User: What chemical problem does a binder face on succinate dehydrogenase assembly factor 2 from Teredinibacter turnerae? My starting point is an antibody Fv.

Target: MDINRLRWASRRGMLELDLVLLPFLENHFHSLNAEDQRFFETLLECEDQDLFNWFLRKNLPDDENLRRIVTIILSHTGLQDGR

Starting antibody: VH: EVQLQQSGPELVKPGASVKMSCKASGYTLPLNIMHWVKQKPGQGLEWIGYIIIYNGNAKYNEKFKGKATLTSDKSSSTAYMELSSLTSEDSAVYYCARLSYDFYWGQGTLVTVSA VL: DIVMTQSPATLSVTPGDRVSLSCRASQSIRNNLHWYRQKSHESPRLLIKYATTLESGIPSRFSGSGSGSDFTLSINSVEPEDVGVYYCQNSFGSTYTFGSGTKLEIK

Structure prediction before any mutation:
Amino acid sequence: MDINRLRWASRRGMLELDLVLLPFLENHFHSLNAEDQRFFETLLECEDQDLFNWFLRKNLPDDENLRRIVTIILSHTGLQDGR
Amino acid sequence: EVQLQQSGPELVKPGASVKMSCKASGYTLPLNIMHWVKQKPGQGLEWIGYIIIYNGNAKYNEKFKGKATLTSDKSSSTAYMELSSLTSEDSAVYYCARLSYDFYWGQGTLVTVSA
Amino acid sequence: DIVMTQSPATLSVTPGDRVSLSCRASQSIRNNLHWYRQKSHESPRLLIKYATTLESGIPSRFSGSGSGSDFTLSINSVEPEDVGVYYCQNSFGSTYTFGSGTKLEIK
Repeated sequence: MDINRLRWASRRGMLELDLVLLPFLENHFHSLNAEDQRFFETLLECEDQDLFNWFLRKNLPDDENLRRIVTIILSHTGLQDGR
Repeated sequence: EVQLQQSGPELVKPGASVKMSCKASGYTLPLNIMHWVKQKPGQGLEWIGYIIIYNGNAKYNEKFKGKATLTSDKSSSTAYMELSSLTSEDSAVYYCARLSYDFYWGQGTLVTVSA
Repeated sequence: DIVMTQSPATLSVTPGDRVSLSCRASQSIRNNLHWYRQKSHESPRLLIKYATTLESGIPSRFSGSGSGSDFTLSINSVEPEDVGVYYCQNSFGSTYTFGSGTKLEIK
């Protein structure tokens, strides 16, 4: 739960994911309740391909806990689909 | 299918500038990030930087700050690179590419700087 | 910047040989390491992504291993079409780097 470990886990080495996860960690993670913080940590254990589909193609995960935290992250990102 | 189509070869004089293009087609990802890479004849690959075509934000390899300028046109999904104050050291093939997650390379733009 | 060091600079082989190409990062890049082969007058072609994942359409004689800072591209039986220059590429973070390349040639 150390912030440095979270920062390492949030930095995926896929630029698109880093532009979503790192700003969220730095600006919004601390405002989450403890349960949602745990969901964020669980989310970081997922594979980059799944994260990409969830965040950038907005194909939300089936798991309700992951869906909740993905939805929260998307609500804070400045990366809007212009449709 | 994703394709990266680059503009044609350029023959230019020292001290001039050149602007080349990279058009992405078949591409639907929201950020549309495009990287640029330099390769001098018979030499290795050097990363120049990237541009986020969607919003025009760019990041540069420190070596190329002041030499390369990246711009974009969101409506045409096109990235541009301008090279200024050309010297013979700028003679190279310049690629646009996707370098993480999905991997695509343009065919390259040959720039020849000749007196 | 993360420096990518490739060795050897040149590798001369006979068809059928098993060969290994080395790529070392100056700091951990986890699995954010990709391998390309470039033939003369062509764009680089991706062989292996994320250290170990074989790209679609690449022959199974190619494989990648390693993580962190030490990576290997292996060719278990070199064919004449494998001549070219092999590059590793770091994609960790927002600044990318390429190794200097290993030239593979048939003796």

Expert: The site mixes oily side chains with charges of both signs, so a binder has to cover the former without leaving the latter buried and unpaired. Every structure here, and every gain, loss or tie, is a computational estimate rather than a measurement.

I number each chain sequentially and mark antibody residues HC (heavy chain) or LC (light chain); unmarked residues belong to the target. Initially, the HC loops lie against M14, L15, E16, F52, L56 and L79, with a salt bridge from HC R98 to E16. The LC meets W8, R11 and G13.

User: What does HC I33R/Y50F do?

Expert: It ranks worse than the starting design. HC I33 in CDR-H1 rests on L15 and E16, and HC Y50 in CDR-H2 also covers L15. The variant has no reliable pose. A charged arginine may suit that leucine poorly, but the lost tyrosine hydroxyl could matter too.

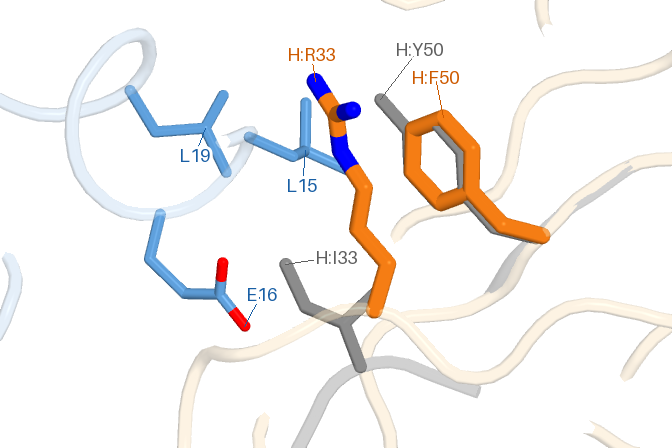
HC I33R/Y50F on the earlier pose near L15, E16 and L19, with old side chains gray, new ones orange and target residues blue. Here and below, any dashes link polar atoms that lie close in one sampled model; a bond that most other predictions lack is treated as absent in the text.

User: And LC N32Y, in CDR-L1?

Expert: This variant outperforms the start in silico and becomes the best design so far. The asparagine touches only G13. Tyrosine spreads across R12, G13 and M14 and hydrogen-bonds to D48 and the R12 backbone, so its longer reach probably helps. Meanwhile, LC R30 gives up W8 and R11 for the R12 backbone.

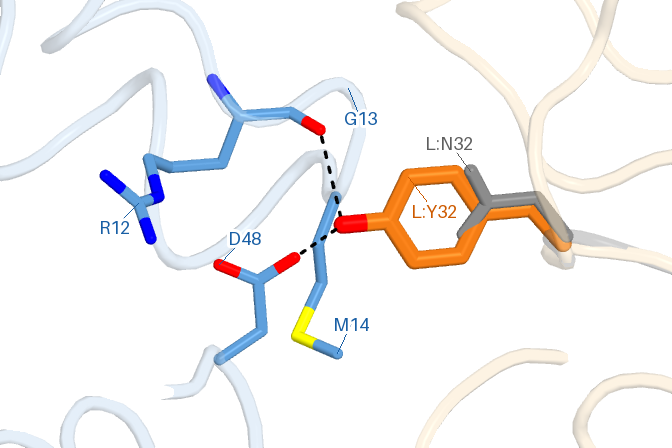
LC N32Y beside R12, G13, M14 and D48, with the old binder laid onto the new pose.

User: What about adding HC S100G/LC R30K?

Expert: The pair is computed to be favorable, and both mutations carry forward. Lysine keeps the arginine's hydrogen bond to the R12 backbone and adds a salt bridge with D48. In CDR-H3, the serine grazes M14 and E16, and glycine only E16. The gain comes despite losing the bridge from HC R98 to E16, and this variant cannot say which mutation is responsible.

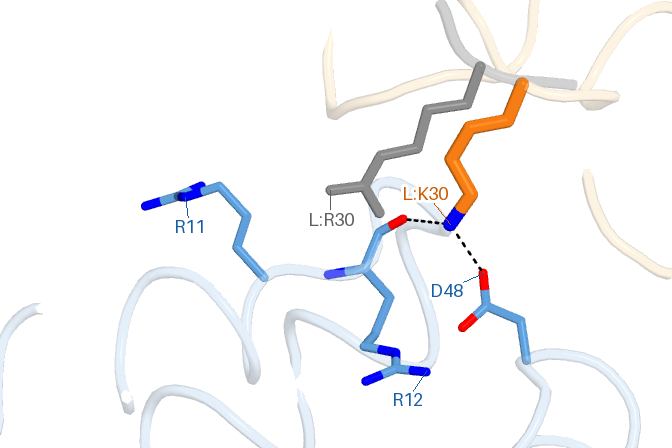
LC R30K with R11, R12 and D48.

User: How do two leucines in CDR-L3 fare, LC S94L/Y96L?

Expert: They rank far worse than the best design so far. Both original residues only skim L15, and after the swap no pose can be trusted. Such light contacts do not explain the drop, though the residues may support the loop's shape.

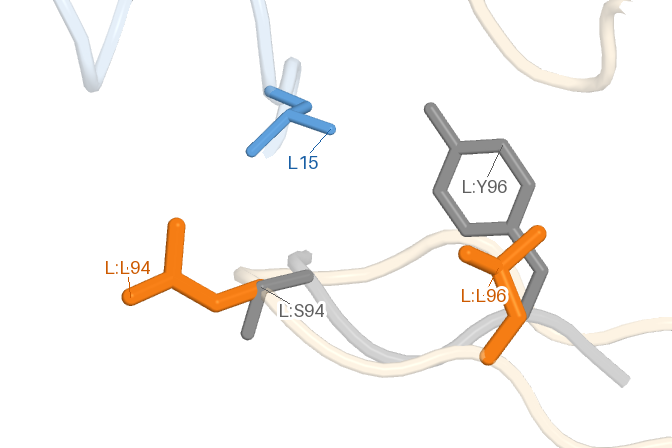
LC S94L/Y96L near L15.

User: What happens with HC Y27F?

Expert: It ranks about the same and is not kept. The CDR-H1 tyrosine just brushes L56, while phenylalanine makes no lasting contact and HC L29 picks up L56. The hydroxyl seems dispensable.

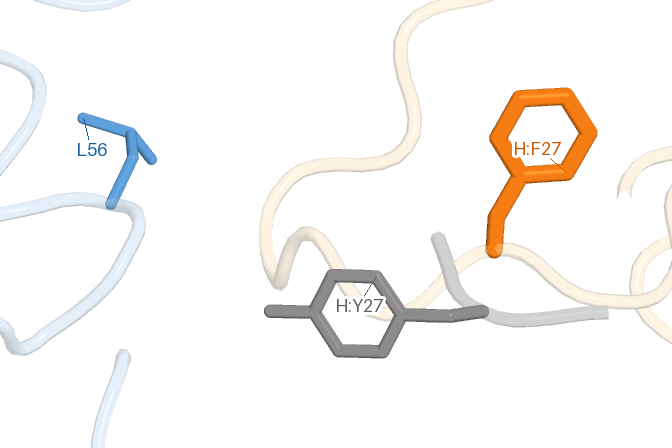
HC Y27F near L56.

User: And HC P30I/I33H in the same loop?

Expert: That variant is predicted to bind far worse. HC P30 lies on L56 and L79, and HC I33 on L15 and E16. With the mutations, the antibody sits in a different pose: the new isoleucine has no consistent partner, and histidine meets E64 and the D62 backbone. Losing the nonpolar cover on L15 is one plausible cause.

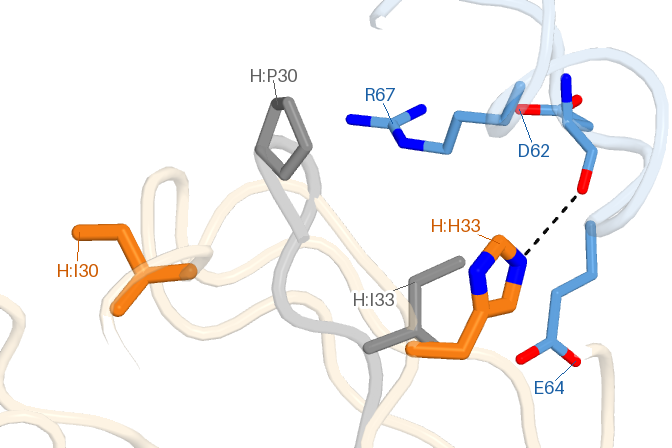
HC P30I/I33H with D62, E64 and R67, with the old binder laid onto the new pose.

User: What does LC S91D do by itself?

Expert: It underperforms heavily in silico. This CDR-L3 serine sits at the edge of G13, and aspartate leaves the complex without a dependable pose. A carboxylate here may be shielded from water with no positive partner.

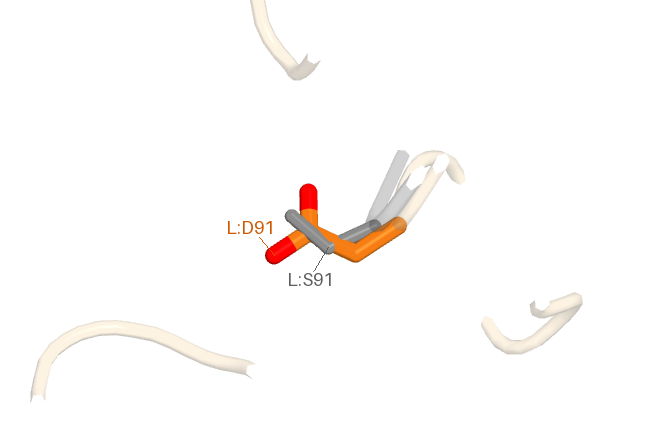
LC S91D, with no target residue close enough to be drawn.

User: How about HC Y54H/LC Y32S?

Expert: It ranks far better and is now the best design so far. In CDR-H2, histidine lies against G82, where tyrosine met Q80. LC S32 only grazes R12 and G13, giving up the tyrosine's packing and its bond to D48.

The pose also shifts. HC R98 regains its salt bridge with E16, HC Y101 forms a backbone hydrogen bond with E16, and LC S28 reaches W8, while some HC contacts with L19, N53 and L79 disappear. Smaller side chains may let the antibody settle differently, though neither mutation can be credited alone.

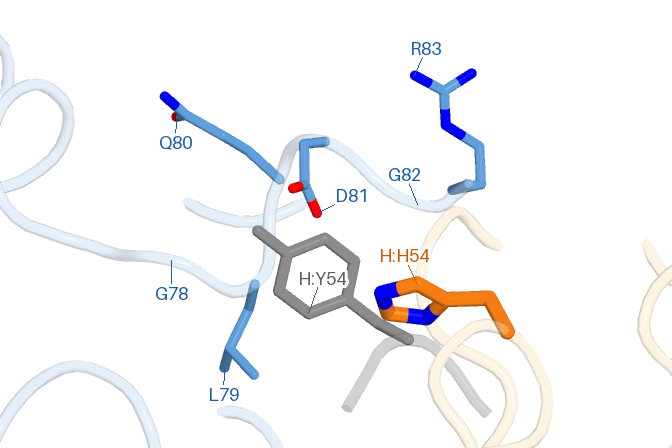
HC Y54H beside the target stretch from G78 to R83.

User: From there, what does HC L31Q/LC S32D give?

Expert: It is computed to be strongly unfavorable. HC L31 packs against E16, L56 and L79, and glutamine keeps only the two leucines. LC D32 presses on G13, which the serine hardly reaches. Either an amide among leucines or an unpaired acid could be costly.

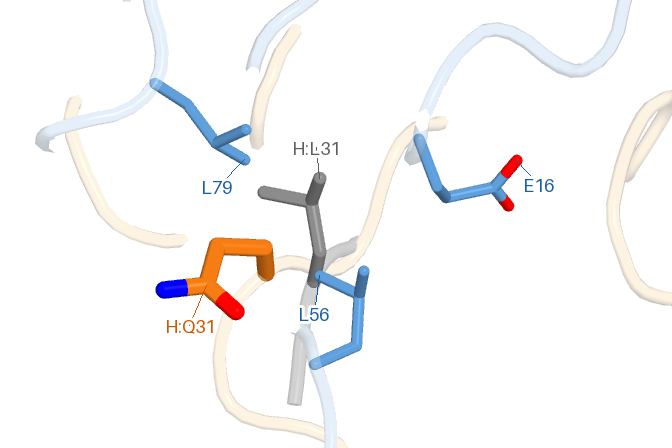
HC L31Q with E16, L56 and L79.

User: And HC G100Y/LC S32E?

Expert: Predicted binding is far worse. The glycine lies just within reach of M14 and E16, and the serine of R12 and G13. With both enlarged, no convincing pose emerges. Crowding against this stretch is a reasonable guess.

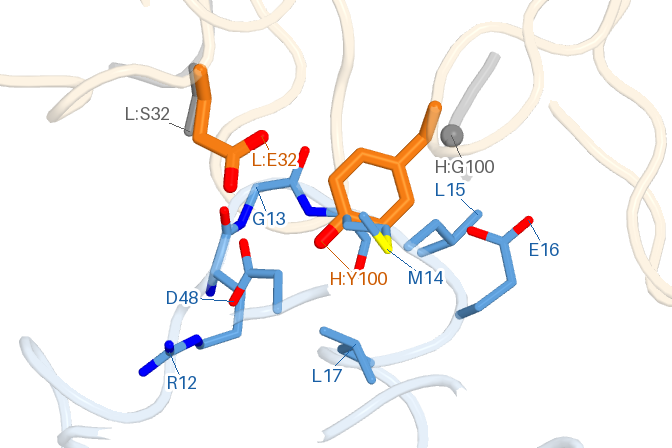
HC G100Y/LC S32E on the earlier pose, near R12 through L17 and D48.

User: What is the effect of HC Y101N/LC S91A?

Expert: The variant ranks far worse. In CDR-H3, asparagine retains the tyrosine's contacts with M14 and F52 and its backbone bond to E16, but a small amide probably covers those oily residues less well than a ring. Alanine also removes the hydrogen bond that LC S91 makes to the G13 backbone in this pose. Either loss could contribute.

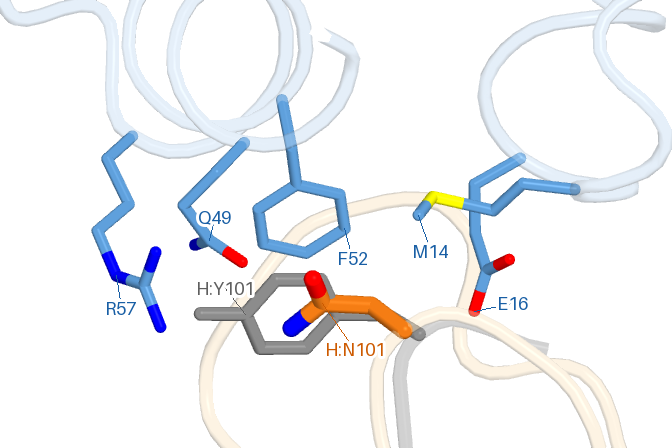
HC Y101N among M14, E16, Q49, F52 and R57.

User: What about HC P30G?

Expert: It is computed to be roughly neutral, so the proline stays. Proline rests on L56, whereas glycine only brushes F52 and L56. New contacts with R57 and D81 appear elsewhere, perhaps offsetting the loss of the E16 salt bridge and of HC L31's contact with L56.

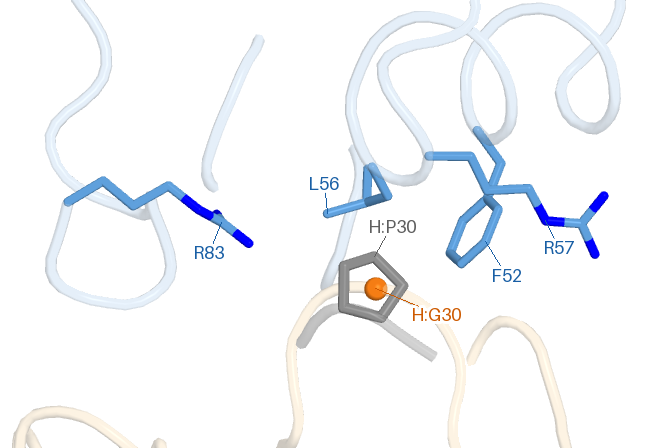
HC P30G near F52, L56, R57 and R83.

User: How does HC G100F/LC F92D compare?

Expert: It underperforms by a wide margin in silico. LC F92 in CDR-L3 lies against W8 and R11. Aspartate gains a salt bridge with R11 but loses W8 and the backbone bond to R11. HC F100 only skims G13, M14 and L15, and HC Y101 loses its bond to E16. The new ion pair apparently cannot offset the lost aromatic packing, the added bulk, or both.

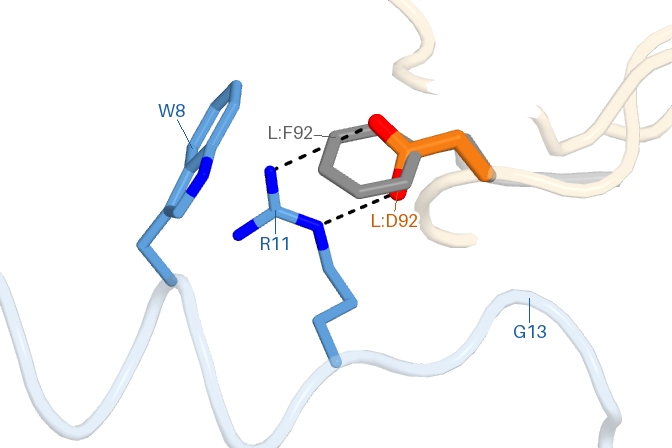
LC F92D with W8, R11 and G13.

User: What if serine returns alone, as HC G100S?

Expert: That is predicted to bind worse. Glycine makes little contact, while serine hydrogen-bonds to E16 and the L15 backbone, so the contacts do not explain the result. Glycine may allow a backbone shape or close approach that side chains hinder, which would also fit the tyrosine and phenylalanine variants.

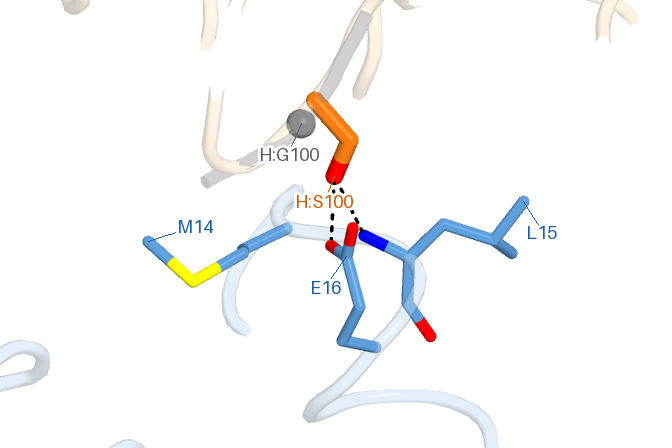
HC G100S beside M14, L15 and E16.

User: And LC Y96R?

Expert: Arginine ranks far worse. Like tyrosine, it only just reaches L15, but other contacts rearrange: CDR-L3 gains G13, while CDR-L1 loses packing on W8 and hydrogen bonds to the W8 and R11 backbones. The tyrosine may help position the LC loops.

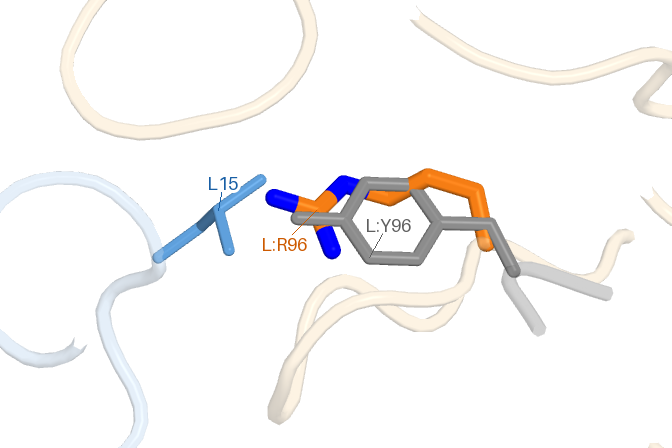
LC Y96R near L15, with the old binder laid onto the new pose.

User: What does HC Y101S/LC Y96N do?

Expert: It is computed to be highly unfavorable. HC S101 still touches M14 and F52, and an ordinary hydrogen bond to E16 replaces the backbone one. LC N96 loses even the slight contact with L15. Small polar groups seem unable to stand in for one or both rings.

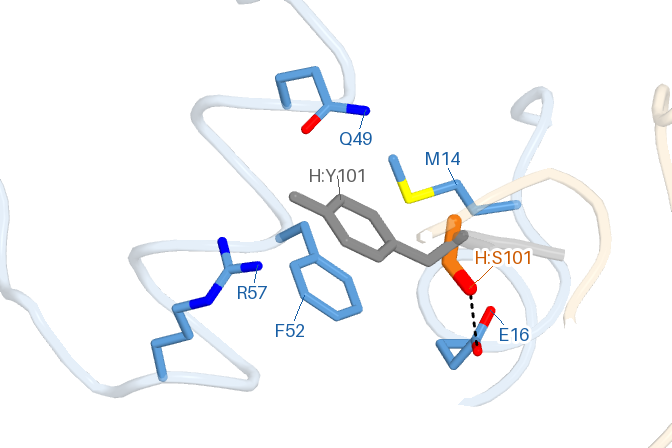
HC Y101S among M14, E16, Q49, F52 and R57.

User: And HC L29M?

Expert: It ranks level with the best design so far and is not kept. Leucine and methionine both lie against F52, which suggests that either nonpolar side chain serves.

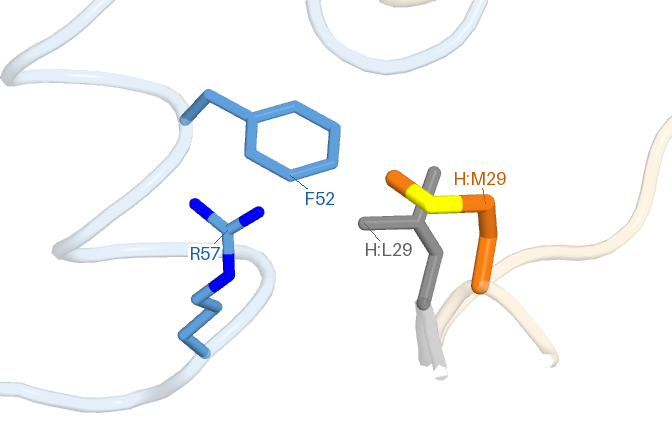
HC L29M near F52 and R57.

User: Which design comes out best overall, and what does this target want?

Expert: The best carries HC Y54H/S100G and LC R30K/N32S, with LC position 32 having passed through tyrosine. It is predicted to bind far better than the start, with a confidently modelled interface.

Its sequence: VH: EVQLQQSGPELVKPGASVKMSCKASGYTLPLNIMHWVKQKPGQGLEWIGYIIIHNGNAKYNEKFKGKATLTSDKSSSTAYMELSSLTSEDSAVYYCARLGYDFYWGQGTLVTVSA VL: DIVMTQSPATLSVTPGDRVSLSCRASQSIKNSLHWYRQKSHESPRLLIKYATTLESGIPSRFSGSGSGSDFTLSINSVEPEDVGVYYCQNSFGSTYTFGSGTKLEIK

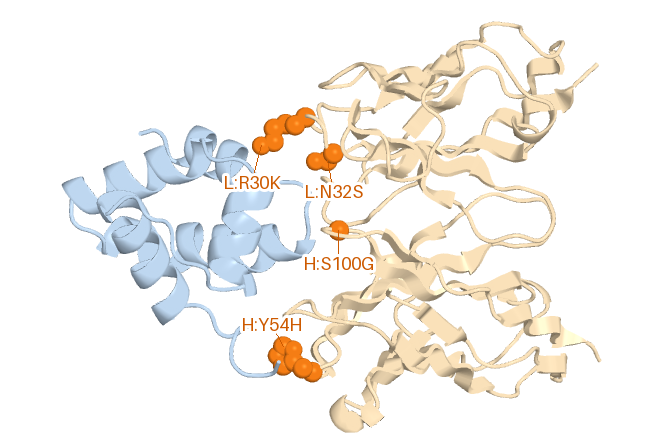
The whole final complex, with the target pale blue, the antibody pale orange and side chains that differ from the start as orange spheres.

The predictions favor nonpolar or aromatic cover for the oily residues: HC L31 on L56 and L79, HC I33 and HC Y50 on L15, HC Y101 on M14 and F52, and LC F92 on W8. Most of that evidence comes from paired mutations, so individual contributions are uncertain. The modelled polar anchors are HC R98 and the HC Y101 backbone at E16, with LC K30 and LC S91 bonding to the target's backbone.

Near the stretch from R12 to E16, the predictions favor small residues: glycine at HC 100, serine at LC 91 and, alongside HC H54, serine at LC 32. They also favor keeping LC Y96 despite its slight contact, while HC 27, 29 and 30 tolerate the single swaps tried. They argue against acids near G13, bulk at HC 100, and trading aromatic packing for an extra hydrogen bond or salt bridge.